Target, phosphopantetheine adenylyltransferase from Bacillota: MHNKCVFAGTFDPPTAGHEKVVSVCLKMFDEVVVAVMTNGGKTPLLTVEERLSLLNKLYAGESRVKVISFGGAAVDLLERENTVFYVRGVRNTVDFEYENLDRFASKKLKKDMVTIYIPAEQEDLHISSTLVRNSVKFGKDFKGLVPAKIAEDLAAILKNK

Starting nanobody: QVQLVESGGGLVQPGGSLRLSCVASGFTFDDGFNNWFRQAPGKEREFVAGVDTIINLTYYADSVKGRFTVSRDDAKNTVYLQMNSLKPEDTGVYYCKRKDYYSSKTLWGQGTQVTVSS

Predicted complex (target, then binder):
Amino acid sequence: MHNKCVFAGTFDPPTAGHEKVVSVCLKMFDEVVVAVMTNGGKTPLLTVEERLSLLNKLYAGESRVKVISFGGAAVDLLERENTVFYVRGVRNTVDFEYENLDRFASKKLKKDMVTIYIPAEQEDLHISSTLVRNSVKFGKDFKGLVPAKIAEDLAAILKNK
Amino acid sequence: QVQLVESGGGLVQPGGSLRLSCVASGFTFDDGFNNWFRQAPGKEREFVAGVDTIINLTYYADSVKGRFTVSRDDAKNTVYLQMNSLKPEDTGVYYCKRKDYYSSKTLWGQGTQVTVSS
């Protein structure tokens, strides 16, 4: 088992799907860097601070998970973390095709980059941050879509918005 | 010369209480995560409780929930761990950990011994 991987995403909010990807990464790597990537294109549901607080709570008891925020490109993050291993979750062939286009572009900038795709389990195919955000928007229960340890905290944060 | 110093440990009987303090010097408790860990002899260091200074989330390991309370006093640059209803299994060295929000740098204190026995 070697070194370190980077699992990057917006985590807006963190989901049970993200939690599963991290659990798979922990079987493969000594350390998992969970990186909240900043995004200039959308108004987020949660601030970067709120996302970091939820993720830090979720992984407070797991010393092999390092939670950070990062504002640059994925290849720059890999250089900073001194690793070649970049992890993404995929739920379907559409996700894969989209992620693979990004991989091609990134590999031109960092040729030693290794991208690992972790497929969602069959029972989790419906889970996404978009589904959570839409559930919130329409006043629907989202607790089954997010990690249990942070579901009540997320509800409390959203009530104050 | 940035450091964390824990204090307040000692010997206490089962059912007793202790309050641990973690005092920061060379920095303030702005924008960060302040966690308490403990280590029993022969075991790995385990998470106990924490608080972030951004949205005031507090969080606890299941083994201490309802018995321990984390709090802070920003004027004194101090984080506290109030430990009530102490059990022999709470025995160990208690460490304060600070994780800086933006840099992700971590800082550990030296630890304070807590012993719960009759």

The site spans helical target residues (E49 to K57, R80, E81, D153, I157), a loop around A60 and a strand from K66 to F70. At the start, the binder's CDR1 and CDR2 lie mainly along the E49–K57 helix, CDR3 reaches E49, L52 and N56, and framework F47 rests on the loop. All structures and binding outcomes here are computed, and none comes from an experiment. Numbering is sequential along each chain, with no antibody scheme applied.

Step 1, I55L/Y101S/Y102R, is predicted to bind far better than the start. In CDR2, L55 keeps the packing on target S53 and I157 and adds E50. In CDR3, S101 hydrogen-bonds to target E49, where tyrosine bonded to its backbone and packed on E49 and L52. Position 102 only grazes E49 either way, and binder K99 loses its bond to N56. The gain cannot be assigned to one mutation, and all three carry forward.

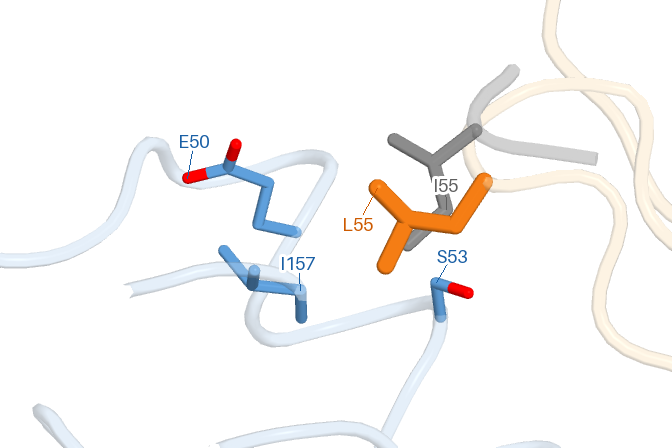
I55L beside target E50, S53 and I157, with the old side chain gray, the new one orange and target residues blue. Only one of the repeated predictions is pictured each time, with dashes for its possible hydrogen bonds; a bond that most other predictions lack is treated as absent in the text.

Step 2 tries K99F in CDR3, and predicted binding is weaker. The lysine was hydrogen-bonded to the backbone of target V67. Phenylalanine cannot do this and lies against K66 and I68, while binder S101 picks up contacts with L52, V67 and S69. The new contacts apparently do not repay the lost bond, and K99 stays.

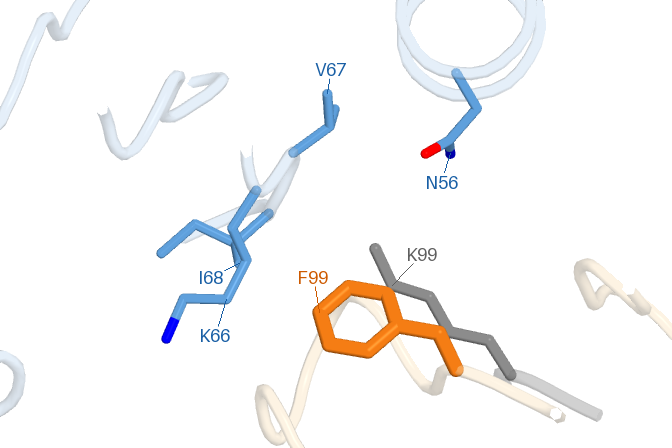
K99F with target N56, K66, V67 and I68.

Step 3, F33S/I54V, gives far weaker predicted binding. In CDR1, F33 covered target L52, S53 and N56, but serine reaches only N56. In CDR2, V54 keeps target E49 and loses S53. Binder D31 also ends up near the like-charged E49, and K99 loses its bond to V67. Reduced packing on the helix is a plausible cause, and the pair is dropped.

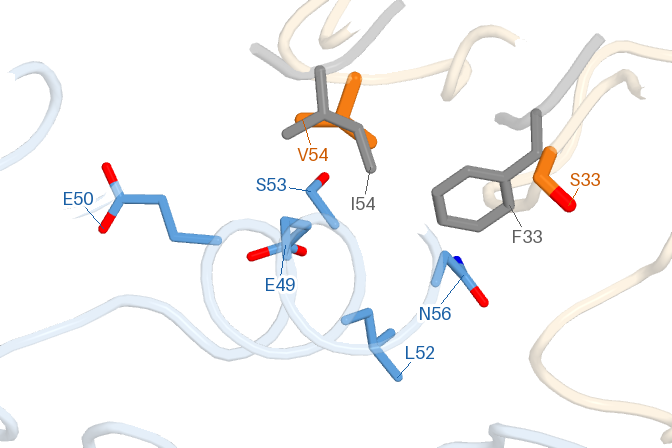
F33S and I54V with target E49, E50, L52, S53 and N56.

Step 4 changes CDR2 with D52G/L55E/L57R and is predicted to bind far worse. No reliable pose emerges, so only the old contacts offer clues. Glycine removes the side chain that hydrogen-bonded to target S53, glutamate brings negative charge to where leucine packed on E50 and I157, and arginine replaces a leucine lying against K57 and D153. Any of these could contribute, and none is kept.

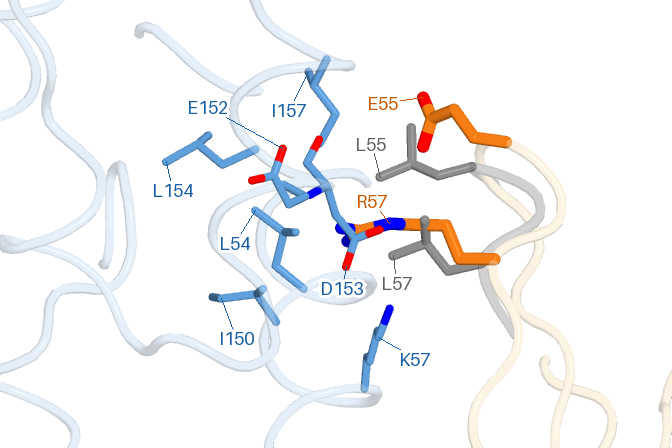
L57R and L55E laid onto the earlier pose, with target L54, K57, I150, E152, D153, L154 and I157.

Step 5, L57S/K99F, is predicted to bind better than the best design so far. The pose shifts. S57 only brushes target K57 and D153, where leucine packed, and F99 trades the lysine's bond to V67 for packing on L52, I68 and S69. Binder N35 gains a hydrogen bond to N56, I54 reaches E50, and L55 moves from E50 and I157 to K57. Since K99F alone is unfavorable, the smaller residue at 57 may let the ring settle onto the hydrophobic L52 and I68. Both mutations carry forward.

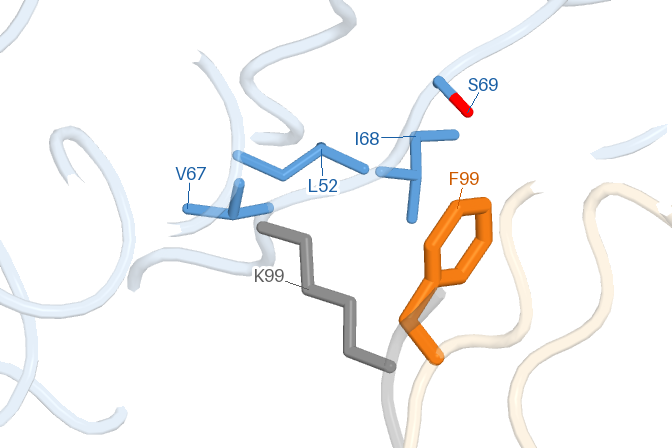
K99F with target L52, V67, I68 and S69, the old binder laid onto the new pose.

Step 6, I54V alone, leaves predicted binding about the same. Valine packs on target E49, E50 and S53 just as isoleucine does, though the binder's Y59–A60 and S101–E49 contacts with the target lapse. This points to F33S as the likelier cost in step 3, although the pose has since changed. I54 stays.

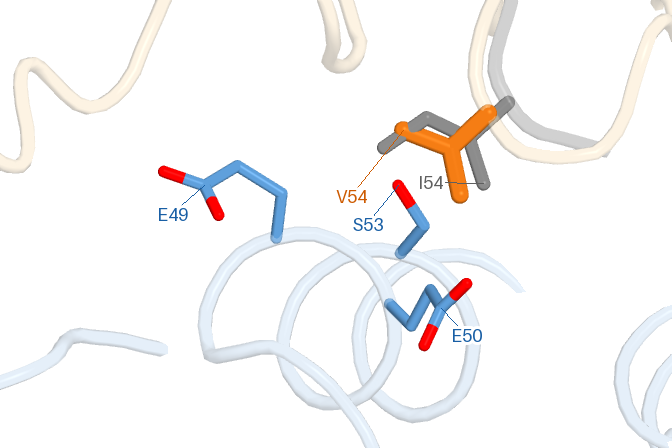
I54V with target E49, E50 and S53.

Step 7, S101G, makes no real difference to predicted binding. The hydrogen bond to target E49 disappears, glycine just skims S69, and the backbone of binder S103 gains a bond to R80. The serine's bond appears dispensable, but the mutation is not adopted.

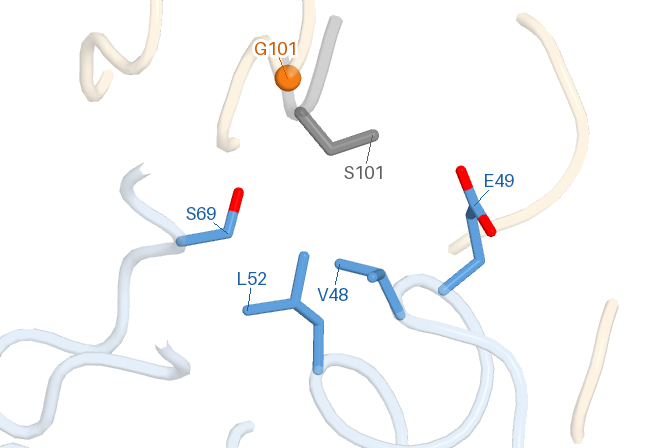
S101G with target V48, E49, L52 and S69.

Step 8 reverses a CDR3 charge with K105D, and predicted binding is stronger. The lysine had no stable target contact. Aspartate forms a salt bridge with target K66 and packs on R80, and these basic neighbors probably outweigh the nearby acidic E81. The S103 backbone also bonds to R80, while binder F33 leaves S53 and S101 releases E49. D105 joins the best design so far.

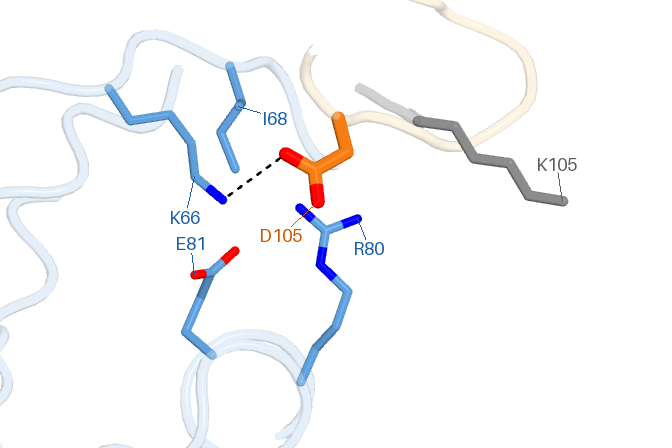
K105D with target K66, I68, R80 and E81.

Step 9, G32A/D52V, is predicted to bind far worse. In CDR1, A32 loses the glycine's faint contact with target S53, and V52 sits at the edge of that serine, unable to hydrogen-bond to it. The pose shifts, and despite some new contacts, binder N35 and Y59 both lose their bonds to N56. The missing aspartate is a suspect, but it is not isolated here. Neither mutation is kept.

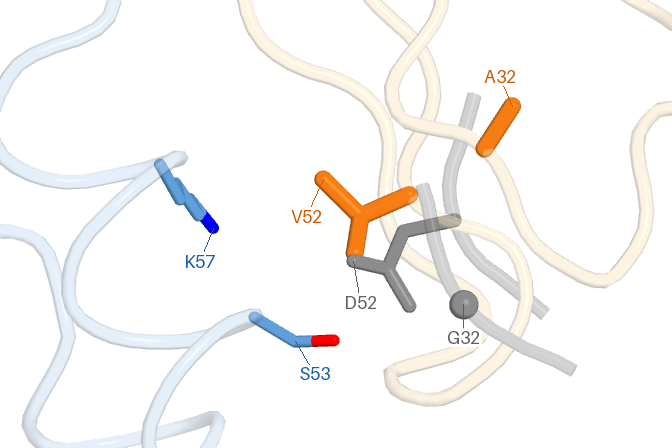
D52V and G32A with target S53 and K57.

With N35Q/F99H/S104V in step 10, predicted binding is weaker. The longer Q35 bonds to the backbone of target N56, and H99 keeps L52 and I68 but loses S69. V104 gives up the serine's backbone bond to R80, and binder S103 loses its own. The F33–L52 packing and the Y59–N56 bond also go. With losses so scattered, no single mutation can be blamed, and the set is dropped.

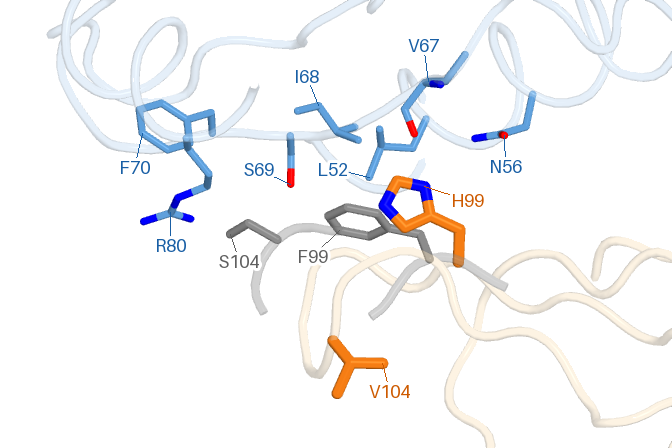
F99H and S104V with target L52, N56, V67, I68, S69, F70 and R80.

Step 11, G32I/S103Y, is predicted to bind worse. Isoleucine packs on target E49 and L52, where glycine hardly met S53, and Y103 keeps the backbone bond to R80. Binder F37 and S104 gain contacts with S63 and S69 respectively, while L55 leaves target L54 and F99 leaves S69. These exchanges do not clearly explain the decline, and the pair is set aside.

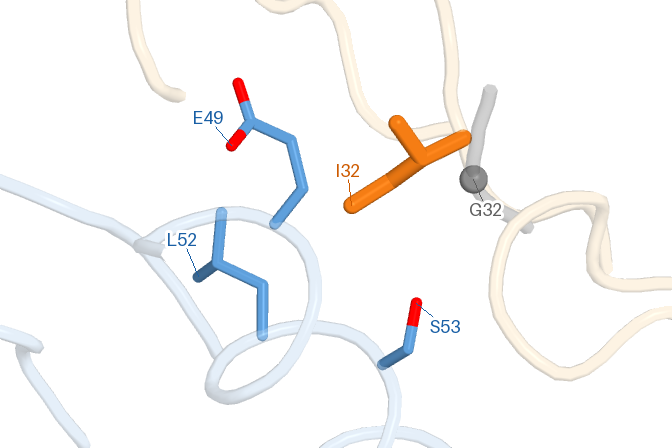
G32I with target E49, L52 and S53.

Step 12 makes the single mutation D52A, and predicted binding is far weaker. Alanine cannot hydrogen-bond to target S53 and makes no lasting contact. As in step 9, the pose shifts and binder N35 and Y59 both release N56. F99 slides from target L52 toward K66, and new bonds from binder S57 to K57 and D153 do not compensate. The aspartate seems to hold the binder in register on the helix, so it stays.

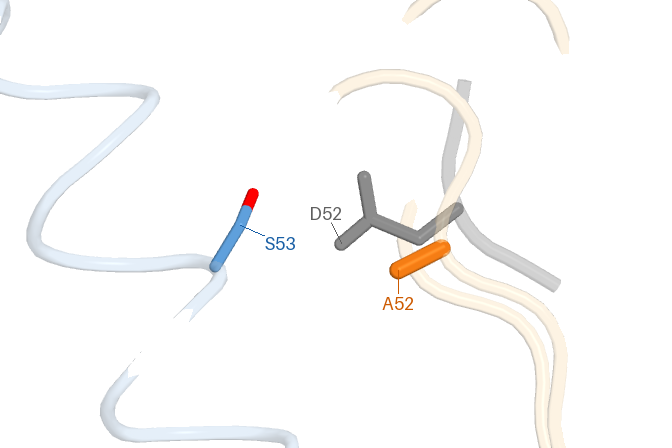
D52A with target S53.

Step 13, D52E/I54D/S104G, is predicted to bind far worse. No dependable pose is found. Glutamate keeps the charge at binder position 52 but may be too long for the bond to target S53. D54 puts an acid where isoleucine packed on the acidic E49 and E50, and glycine may loosen the backbone that bonded to R80. These effects cannot be separated, and nothing carries forward.

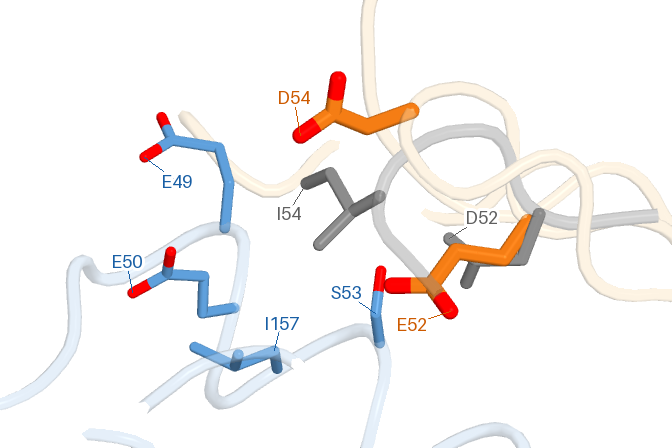
I54D and D52E laid onto the earlier pose, with target E49, E50, S53 and I157.

For step 14, F33Y/F99Y/S103N, predicted binding is essentially unchanged. Y33 keeps target N56 but loses L52. Y99 retains the phenylalanine's packing and adds hydrogen bonds to the side chain and backbone of S69. N103 preserves the backbone bond to R80, although binder D105 stops packing there. Gains and losses may cancel, and the best design so far stands.

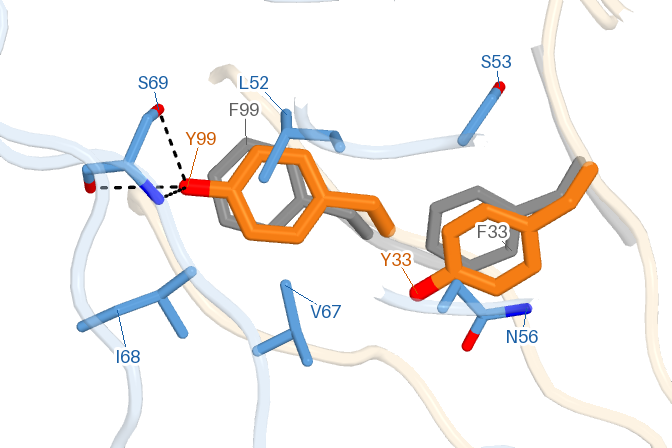
F99Y and F33Y with target L52, S53, N56, V67, I68 and S69.

Step 15, Y59G/S104A, yields far weaker predicted binding. In CDR2, glycine loses both the tyrosine's hydrogen bond to target N56 and its packing on K57. A104 only brushes I68 and R80, and the backbone bonds from binder positions 103 and 104 to R80 vanish. Binder F33 also leaves L52, and F99 leaves S69. Either mutation could be responsible, and both are dropped.

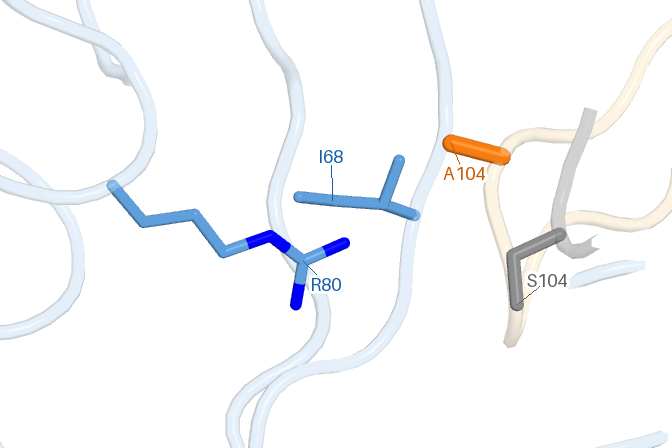
S104A with target I68 and R80, the old binder laid onto the new pose.

The overall best is the step 8 design, carrying I55L/L57S/K99F/Y101S/Y102R/K105D. It has a confidently modelled interface and is predicted to bind far better than the start.

Final sequence: QVQLVESGGGLVQPGGSLRLSCVASGFTFDDGFNNWFRQAPGKEREFVAGVDTILNSTYYADSVKGRFTVSRDDAKNTVYLQMNSLKPEDTGVYYCKRFDSRSSDTLWGQGTQVTVSS

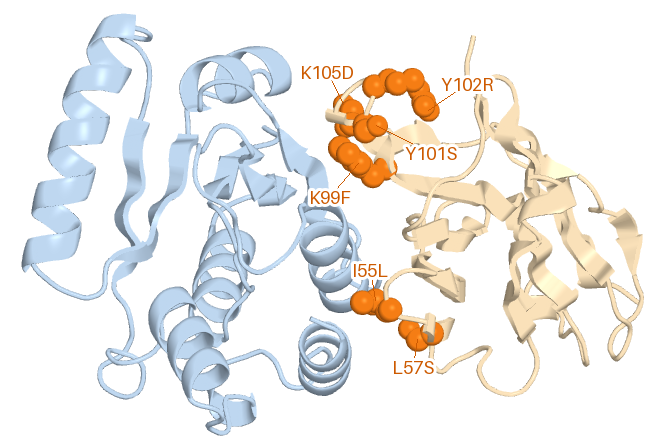
The final complex, with the target pale blue, the binder pale orange and side chains that differ from the start as orange spheres.

Against this target, the predictions favor a binder anchored on the E49–K57 helix. The clearest requirement is binder D52, hydrogen-bonded to target S53, with N35 and Y59 bonding to target N56. Around these, the favored binder has an aromatic ring at 33, isoleucine or valine at 54 and leucine at 55, with F47 resting on the target loop. An aromatic residue at 99 suits target L52 and I68 when paired with the small S57. An aspartate at 105 suits target K66 and R80, and S104 accompanies the backbone bonds to R80. Binder position 101 tolerates serine or glycine.

The predictions most firmly disfavor replacing binder D52. They also argue against acids at 54 or 55, removing the rings at 33 or 59, enlarging G32 and replacing S104, though these changes appear only alongside other mutations.